Designing a minibinder for a bulb-type lectin domain

A phenylalanine sits on a loop of our target, a bulb-type lectin domain-containing protein from Silvanigrellaceae, offering an aromatic ring to whatever docks there. Around it lie polar loops and short strands, and the target's N-terminal helix also joins the site. The binder is a helical protein of 87 residues. The structures and outcomes here are all computed predictions, with no affinity measurements behind them.

Target sequence: MKRLAMLSVIFAVPFIAEAKSILEPGETLTAGRVLQSPNGCFTLGFRDQGNLVLVNKSGTVIWSSGTFNSNATQLYINYGGDLKLLNSAGNPINWDTKTSGAYGFLRLQNDGNLVIYNDSFVPLWHIGTYNASCG

Starting binder: QKYKEEVKKLSESELLSYIDDLLILFYKIMGSYEFLFLSDAEMFKEFKKAVYENGSGKYSEEEKEEAIEDFILYLALKEEVKKLRRQ

The two are predicted to dock like this:
Amino acid sequence: MKRLAMLSVIFAVPFIAEAKSILEPGETLTAGRVLQSPNGCFTLGFRDQGNLVLVNKSGTVIWSSGTFNSNATQLYINYGGDLKLLNSAGNPINWDTKTSGAYGFLRLQNDGNLVIYNDSFVPLWHIGTYNASCG
Amino acid sequence: QKYKEEVKKLSESELLSYIDDLLILFYKIMGSYEFLFLSDAEMFKEFKKAVYENGSGKYSEEEKEEAIEDFILYLALKEEVKKLRRQ
């Protein structure tokens, strides 16, 4: 196991440049923008007229919402923790996580997993792509 | 709490990145992701079992100690994120 890198990073280490890896409560991610894991390996964004897609550095598709041609242009998490896809008029399409958790926020993680946490950092929902290949 | 002063120096994005990297390590030790949804106490109990009982012969005594310290660090990182999010 490679323990030393973690402790050395915390106690000795320069700031790593930040990517946007979180969708905050009430926030919208629009088509043309992305979430990226802090390590740069995984990117979440819109393709194919409304399909939300997670890819690694090689462009390999790890997961998608399966919403091809839905015309979704917005990824939105409400203050109650429900993650939704919206069209350009702001109307939900037929896709959501059905999650309930006050001030839920969405994280794209270094392990390739996409997770909704509540404000106590308790996981409420995930896509289950932990241990994904960076490519 | 151990590491309390060290983790306070980190930005939220740094805290979260370290949490993710520790989760990757823990998946390697425990062989599953389902532990994430346990309480911290139950997760720590299962993690210790994985390190000391199921990992006997796989890990040096130093590696076992480091794994426990990494779990304690993980708890401290999570607590700091919770504090920042409640502000």

The phenylalanine is the target's F121, and the starting binder meets it with side chains from helices 2 and 5. Each mutant is built on the best design so far and compared with it.

1. Does K82->N reduce the binder's affinity for the target? Prediction: yes, affinity seems to fall sharply. The binder's K82, on helix 5, lies against the target's S120 and F121. With asparagine there, no reliable bound structure emerges. The shorter, uncharged side chain may be a poor match for this loop, which also carries the acidic D119. Lysine stays.

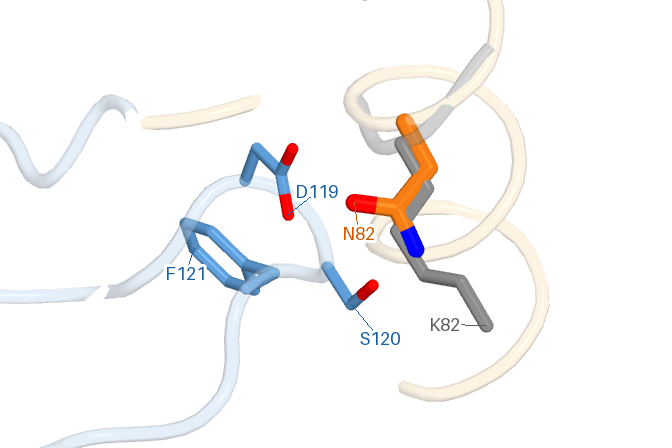
K82->N beside the target's D119, S120 and F121, with the old side chain gray, the new one orange and target residues blue. These views use one predicted model apiece and draw its polar contacts as dashes; a bond that most other predictions lack is treated as absent in the text.

2. Does D21->A confer improved recognition of the target? Prediction: yes, recognition improves. On helix 2, the binder's D21 touches the target's M6 and hydrogen-bonds to its N110. Alanine makes no lasting contact, and the binder's S17 and I24 also let go of N110. Lost contacts hardly explain a gain, though alanine suits a helix better than aspartate does. This mutant becomes the best design so far.

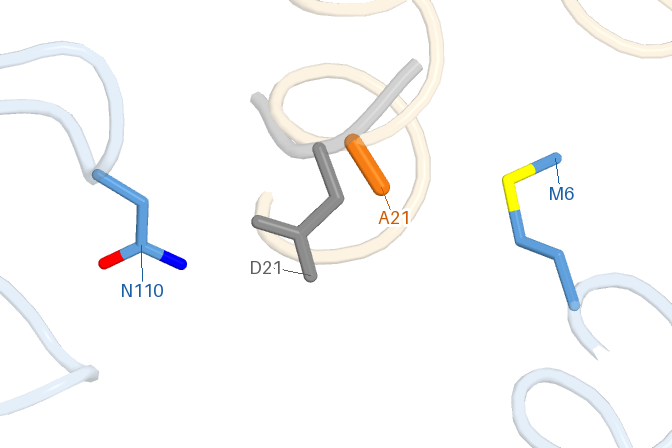
D21->A with the target's M6 and N110.

3. I'm worried D20->A might wreck binding. Should I be? Prediction: yes, binding is expected to be far worse. The binder's D20, on helix 2, forms a salt bridge with the target's R107, rests against Q109 and N110, and hydrogen-bonds to the N110 backbone. Alanine can supply neither the charge nor the hydrogen bond, which probably explains why the mutant finds no convincing placement. D20 stays.

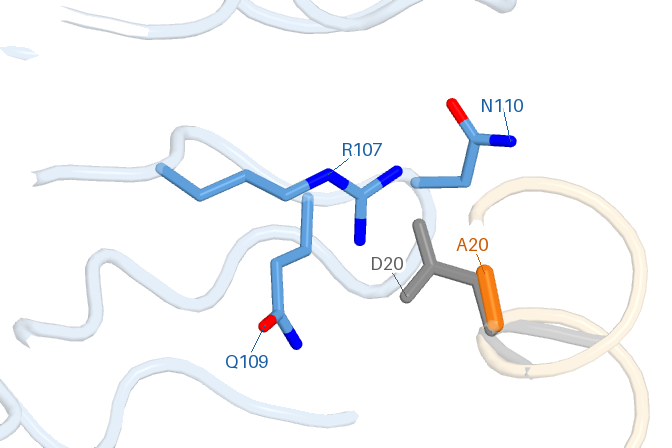
D20->A laid onto the earlier design's pose, with the target's R107, Q109 and N110.

4. What do Y33->M and K82->N together do to the strength of the complex? Prediction: they weaken it greatly. Y33, on the binder's helix 3, hydrogen-bonds to the target's D111 and leans on Y130, while K82 touches S120. The mutant docks differently: its M33 meets the target's T43, V55 and K57, its N82 bonds to N69, and its L36 leaves P123. K82->N was already damaging alone, so methionine's share is unclear. Neither replacement is kept.

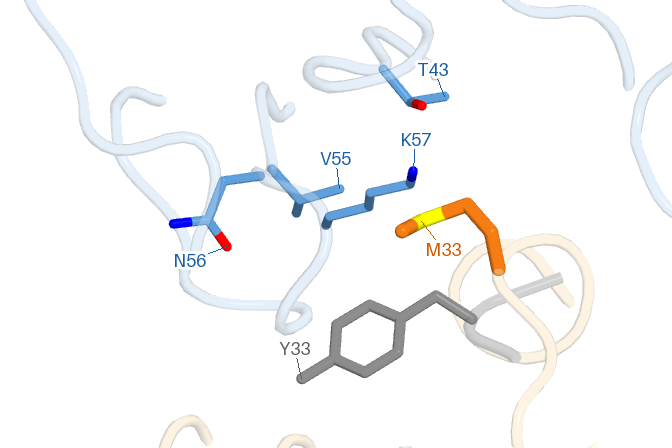
Y33->M with the old binder laid onto the new pose, near the target's T43, V55, N56 and K57.

5. Does K82->Y lower the binder's affinity? Prediction: yes, affinity seems to drop steeply. The binder's lysine rests on the target's S120, and tyrosine leaves the complex without a dependable structure. A large ring does no better than a small amide, suggesting that lysine's charge or flexibility matters here. The replacement is dropped.

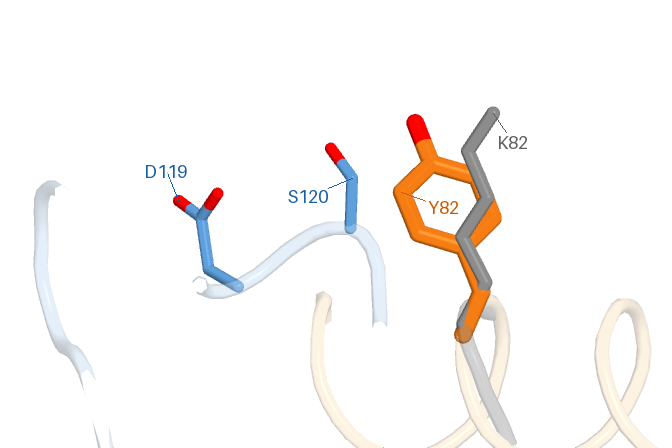
K82->Y next to the target's D119 and S120.

6. Does L23->K help the binder recognize the target? Prediction: no, recognition gets much worse. L23, on the binder's helix 2, only grazes the target's Q109 and D111. Lysine might look like a partner for that aspartate, yet no credible docked arrangement appears. Such faint contacts don't explain the loss, though leucine may be supporting the binder's own fold. L23 stays.

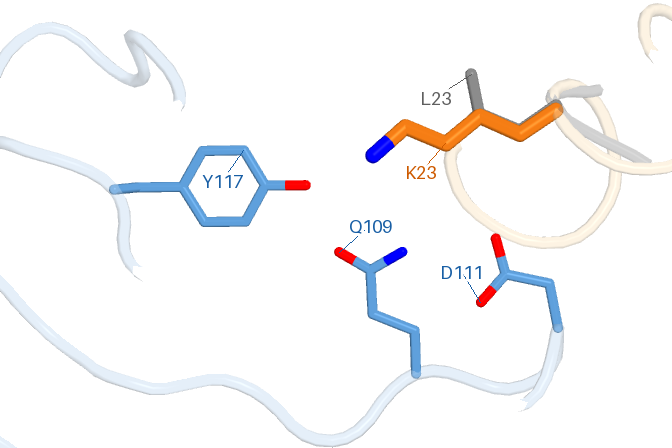
L23->K laid onto the earlier design's pose, with the target's Q109, D111 and Y117.

7. Should I worry that I19->F and Y27->F might wreck binding? Prediction: no, together they should enhance it. Both sit on the binder's helix 2. F19 meets the target's F121 as isoleucine did, now ring against ring. F27 keeps tyrosine's contact with the target's Y130 but gives up N131. The binder's Y3, E6 and L22 also gain contacts with the target's R3, M1 and L7, respectively. Neither replacement can be credited separately, and both go forward.

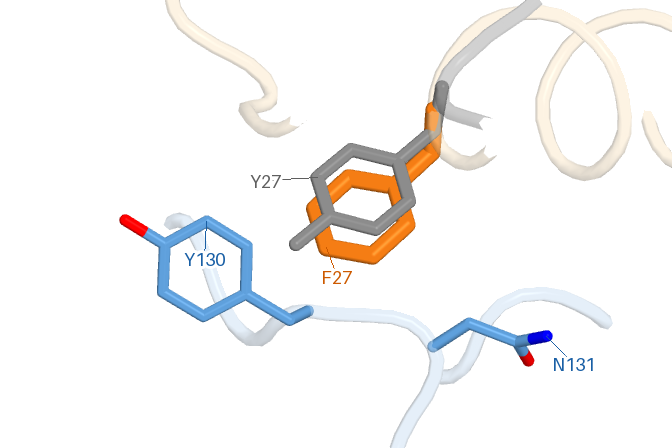
Y27->F beside the target's Y130 and N131.

8. What does Y33->S do to the strength of the complex? Prediction: it strengthens it. The binder's Y33 touches the target's D111 and Y130, hydrogen-bonding to the former. Serine gives up D111, keeps Y130 and bonds to the backbone of G128. Two more hydrogen bonds appear, from the binder's G31 backbone to the target's Y130 and from its E34 to H126, although its L36 loses touch with H126. A small polar residue may let helix 3 settle closer to this loop. This is now the best design so far.

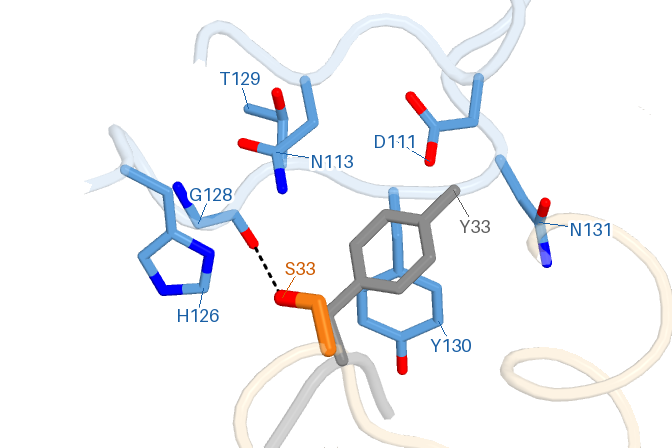
Y33->S among the target's D111, N113, H126, G128, T129, Y130 and N131.

9. Does K82->H reduce affinity for the target? Prediction: yes, affinity seems to decrease a great deal. Histidine touches the target's S120 just as lysine does, while the bond between the binder's E34 and the target's H126 disappears. The local contacts explain little. Still, asparagine, tyrosine and histidine all lack lysine's flexible reach and dependable positive charge, which may count near the target's D119. K82 stays.

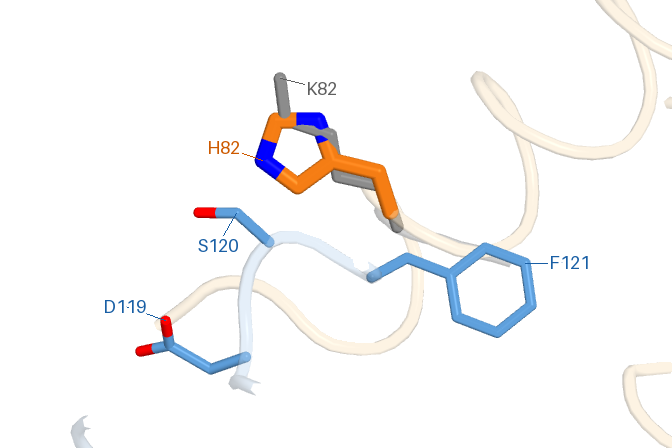
K82->H with the target's D119, S120 and F121.

10. Does L36->A confer improved recognition? Prediction: no, recognition is essentially unaffected. On helix 3, the binder's L36 nestles against the target's V115 and P123, whereas alanine just brushes P123. Farther off, the binder's Y18 trades the target's L4 and S8 for I10, and its E6 leaves M1. Leucine's hydrophobic contact appears dispensable, but removing it brings no gain, so L36 is retained.

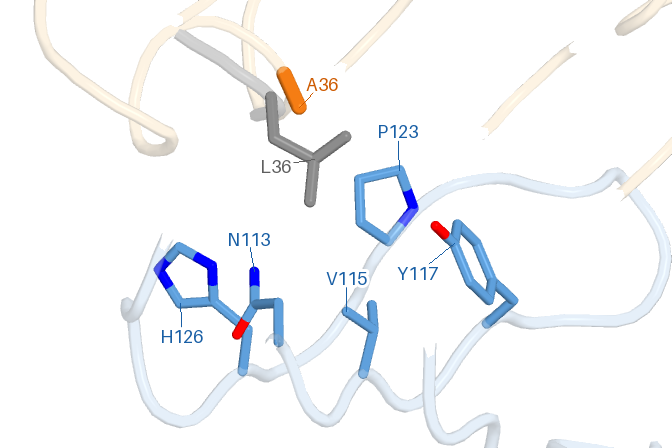
L36->A near the target's N113, V115, Y117, P123 and H126.

11. I'm worried I24->L might spoil binding. Should I be? Prediction: yes, binding is predicted to worsen severely. I24, on the binder's helix 2, sits against the target's D111, and its backbone hydrogen-bonds to N131. Leucine keeps the first contact and loses the second. The binder's Y18 and E6 shift as in the previous mutant, where that seemed harmless, so the likelier cause is a local preference for isoleucine's branching close to the backbone. I24 stays.

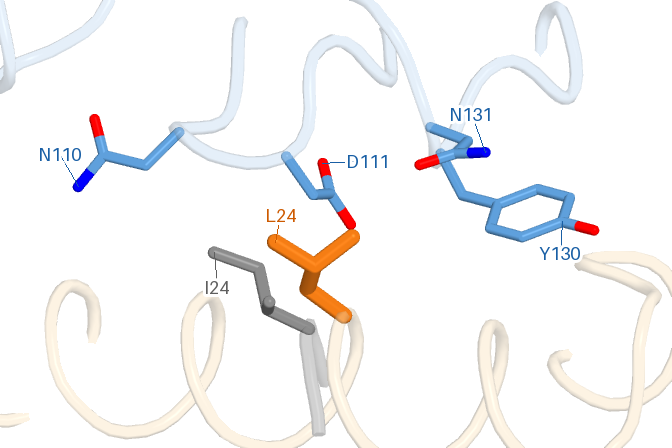
I24->L with the target's N110, D111, Y130 and N131.

12. What do D20->T and R86->K do to the strength of the complex? Prediction: they weaken it drastically. The binder's D20 holds the target's R107, Q109 and N110. Its R86, on helix 5, makes a salt bridge to D119 and a hydrogen bond to S120. The double mutant has no trustworthy binding mode. Losing D20's charge is a plausible cause, given the alanine result, but R86->K is never tried alone and may contribute. Both are discarded.

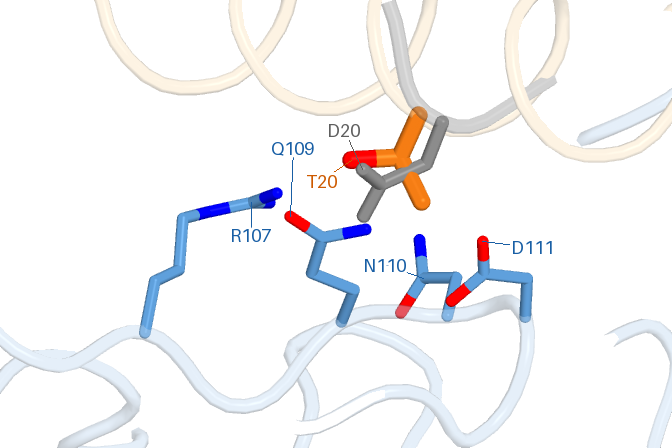
D20->T laid onto the earlier design's pose, with the target's R107, Q109, N110 and D111.

13. Does F37->L reduce the binder's affinity? Prediction: yes, affinity seems to plunge. F37, on the binder's helix 3, spans the target's P123, L124, W125 and H126. Leucine no longer reaches W125, and the binder's E34 loses its hydrogen bond to H126. A broad, flat ring probably covers this stretch in a way a smaller aliphatic group cannot. F37 stays.

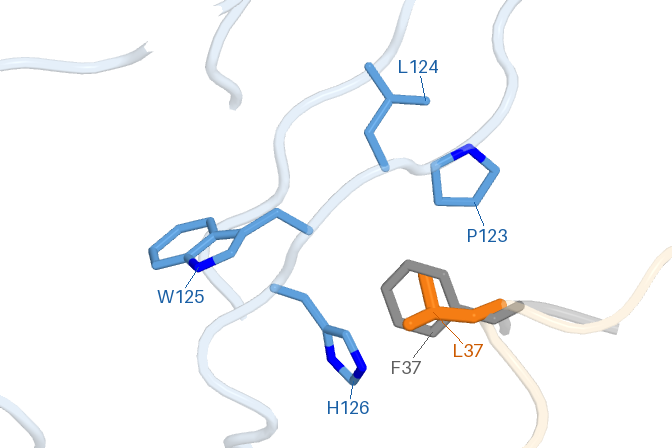
F37->L against the target's P123, L124, W125 and H126.

14. Does K78->W improve recognition of the target? Prediction: no, recognition worsens dramatically. The binder's K78, on helix 5, lies along the target's F121. Tryptophan could in principle stack on that ring, but the mutant settles into no clear position. Lysine's slender hydrocarbon chain may fit where a rigid double ring is too bulky. K78 stays.

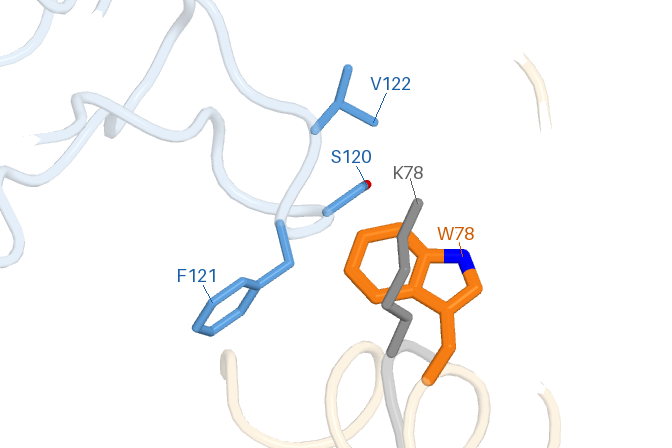
K78->W beside the target's S120, F121 and V122.

15. Should I be worried that F27->Q might wreck binding? Prediction: no, it should enhance it. The binder's F27 rests on the target's Y130. Glutamine preserves that contact and adds a hydrogen bond to D111, which a phenyl ring cannot donate. The binder's S33 swaps its Y130 contact for a bond to the target's T129 backbone, while its E6 and A21 lose touch with M1 and F11. The added polar bonds plausibly outweigh those losses, and the mutant becomes the best design so far.

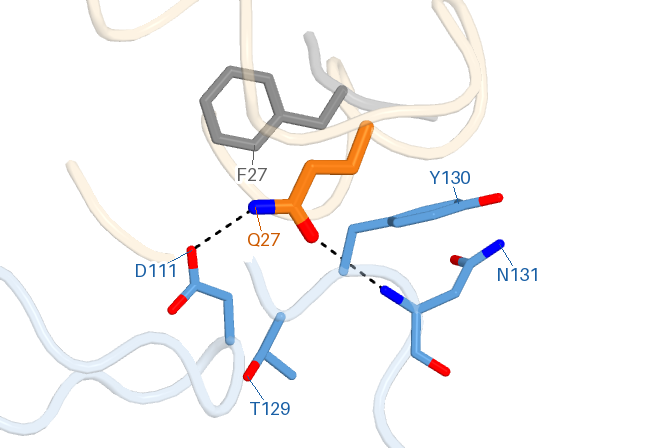
F27->Q with the target's D111, T129, Y130 and N131.

16. What does S33->F do to the strength of the complex? Prediction: it weakens it. The binder's serine hydrogen-bonds to the target's backbone at G128 and T129. Phenylalanine loses both bonds and only skims Y130. The binder's Q27 gains a contact with the target's N131, but its E34 releases H126. As the comparison with tyrosine suggested, a small hydroxyl side chain seems to suit this spot better than a ring. S33 stays.

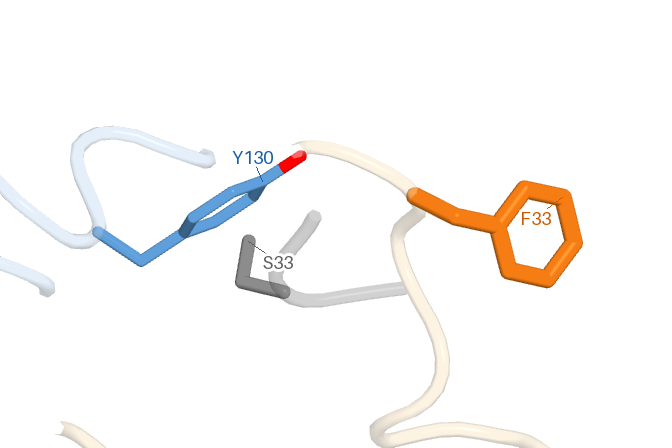
S33->F with the old binder laid onto the new pose, beside the target's Y130.

The best design overall is mutant 15, carrying I19->F, D21->A, Y27->Q and Y33->S. It is predicted to bind far better than the starting design, and its interface is modelled with confidence.

Final binder: QKYKEEVKKLSESELLSYFDALLILFQKIMGSSEFLFLSDAEMFKEFKKAVYENGSGKYSEEEKEEAIEDFILYLALKEEVKKLRRQ

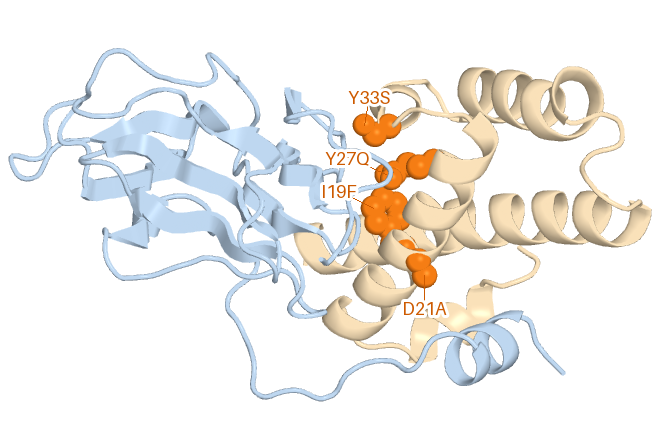
The whole final complex, with the target pale blue, the binder pale orange and side chains that differ from the start shown as orange spheres.

So what does this target want? On the binder's helix 2, the predictions favor aspartate at 20, facing the target's R107 and N110 backbone, with leucine at 23 and isoleucine at 24. Position 27 does best with glutamine, which can bond to the target's D111 while touching Y130, and position 21 prefers alanine to aspartate. On helix 3, they favor a small hydrogen-bonding residue at 33 for the target's G128 and T129 backbone, and an aromatic ring at 37 to cover P123 through H126. Position 36 tolerates trimming.

Around the target's F121 loop, the predictions favor keeping lysines at binder positions 78 and 82. The binder's F19 and R86 also meet this loop, and its D70 and R85 form salt bridges with the target's R3 and E24, though none of these is tested alone. The predictions argue against neutralizing binder position 20, putting lysine at 23 or adding rings at 33, 78 or 82. Even mild-looking swaps to leucine at 24 and 37 are expected to cost a great deal.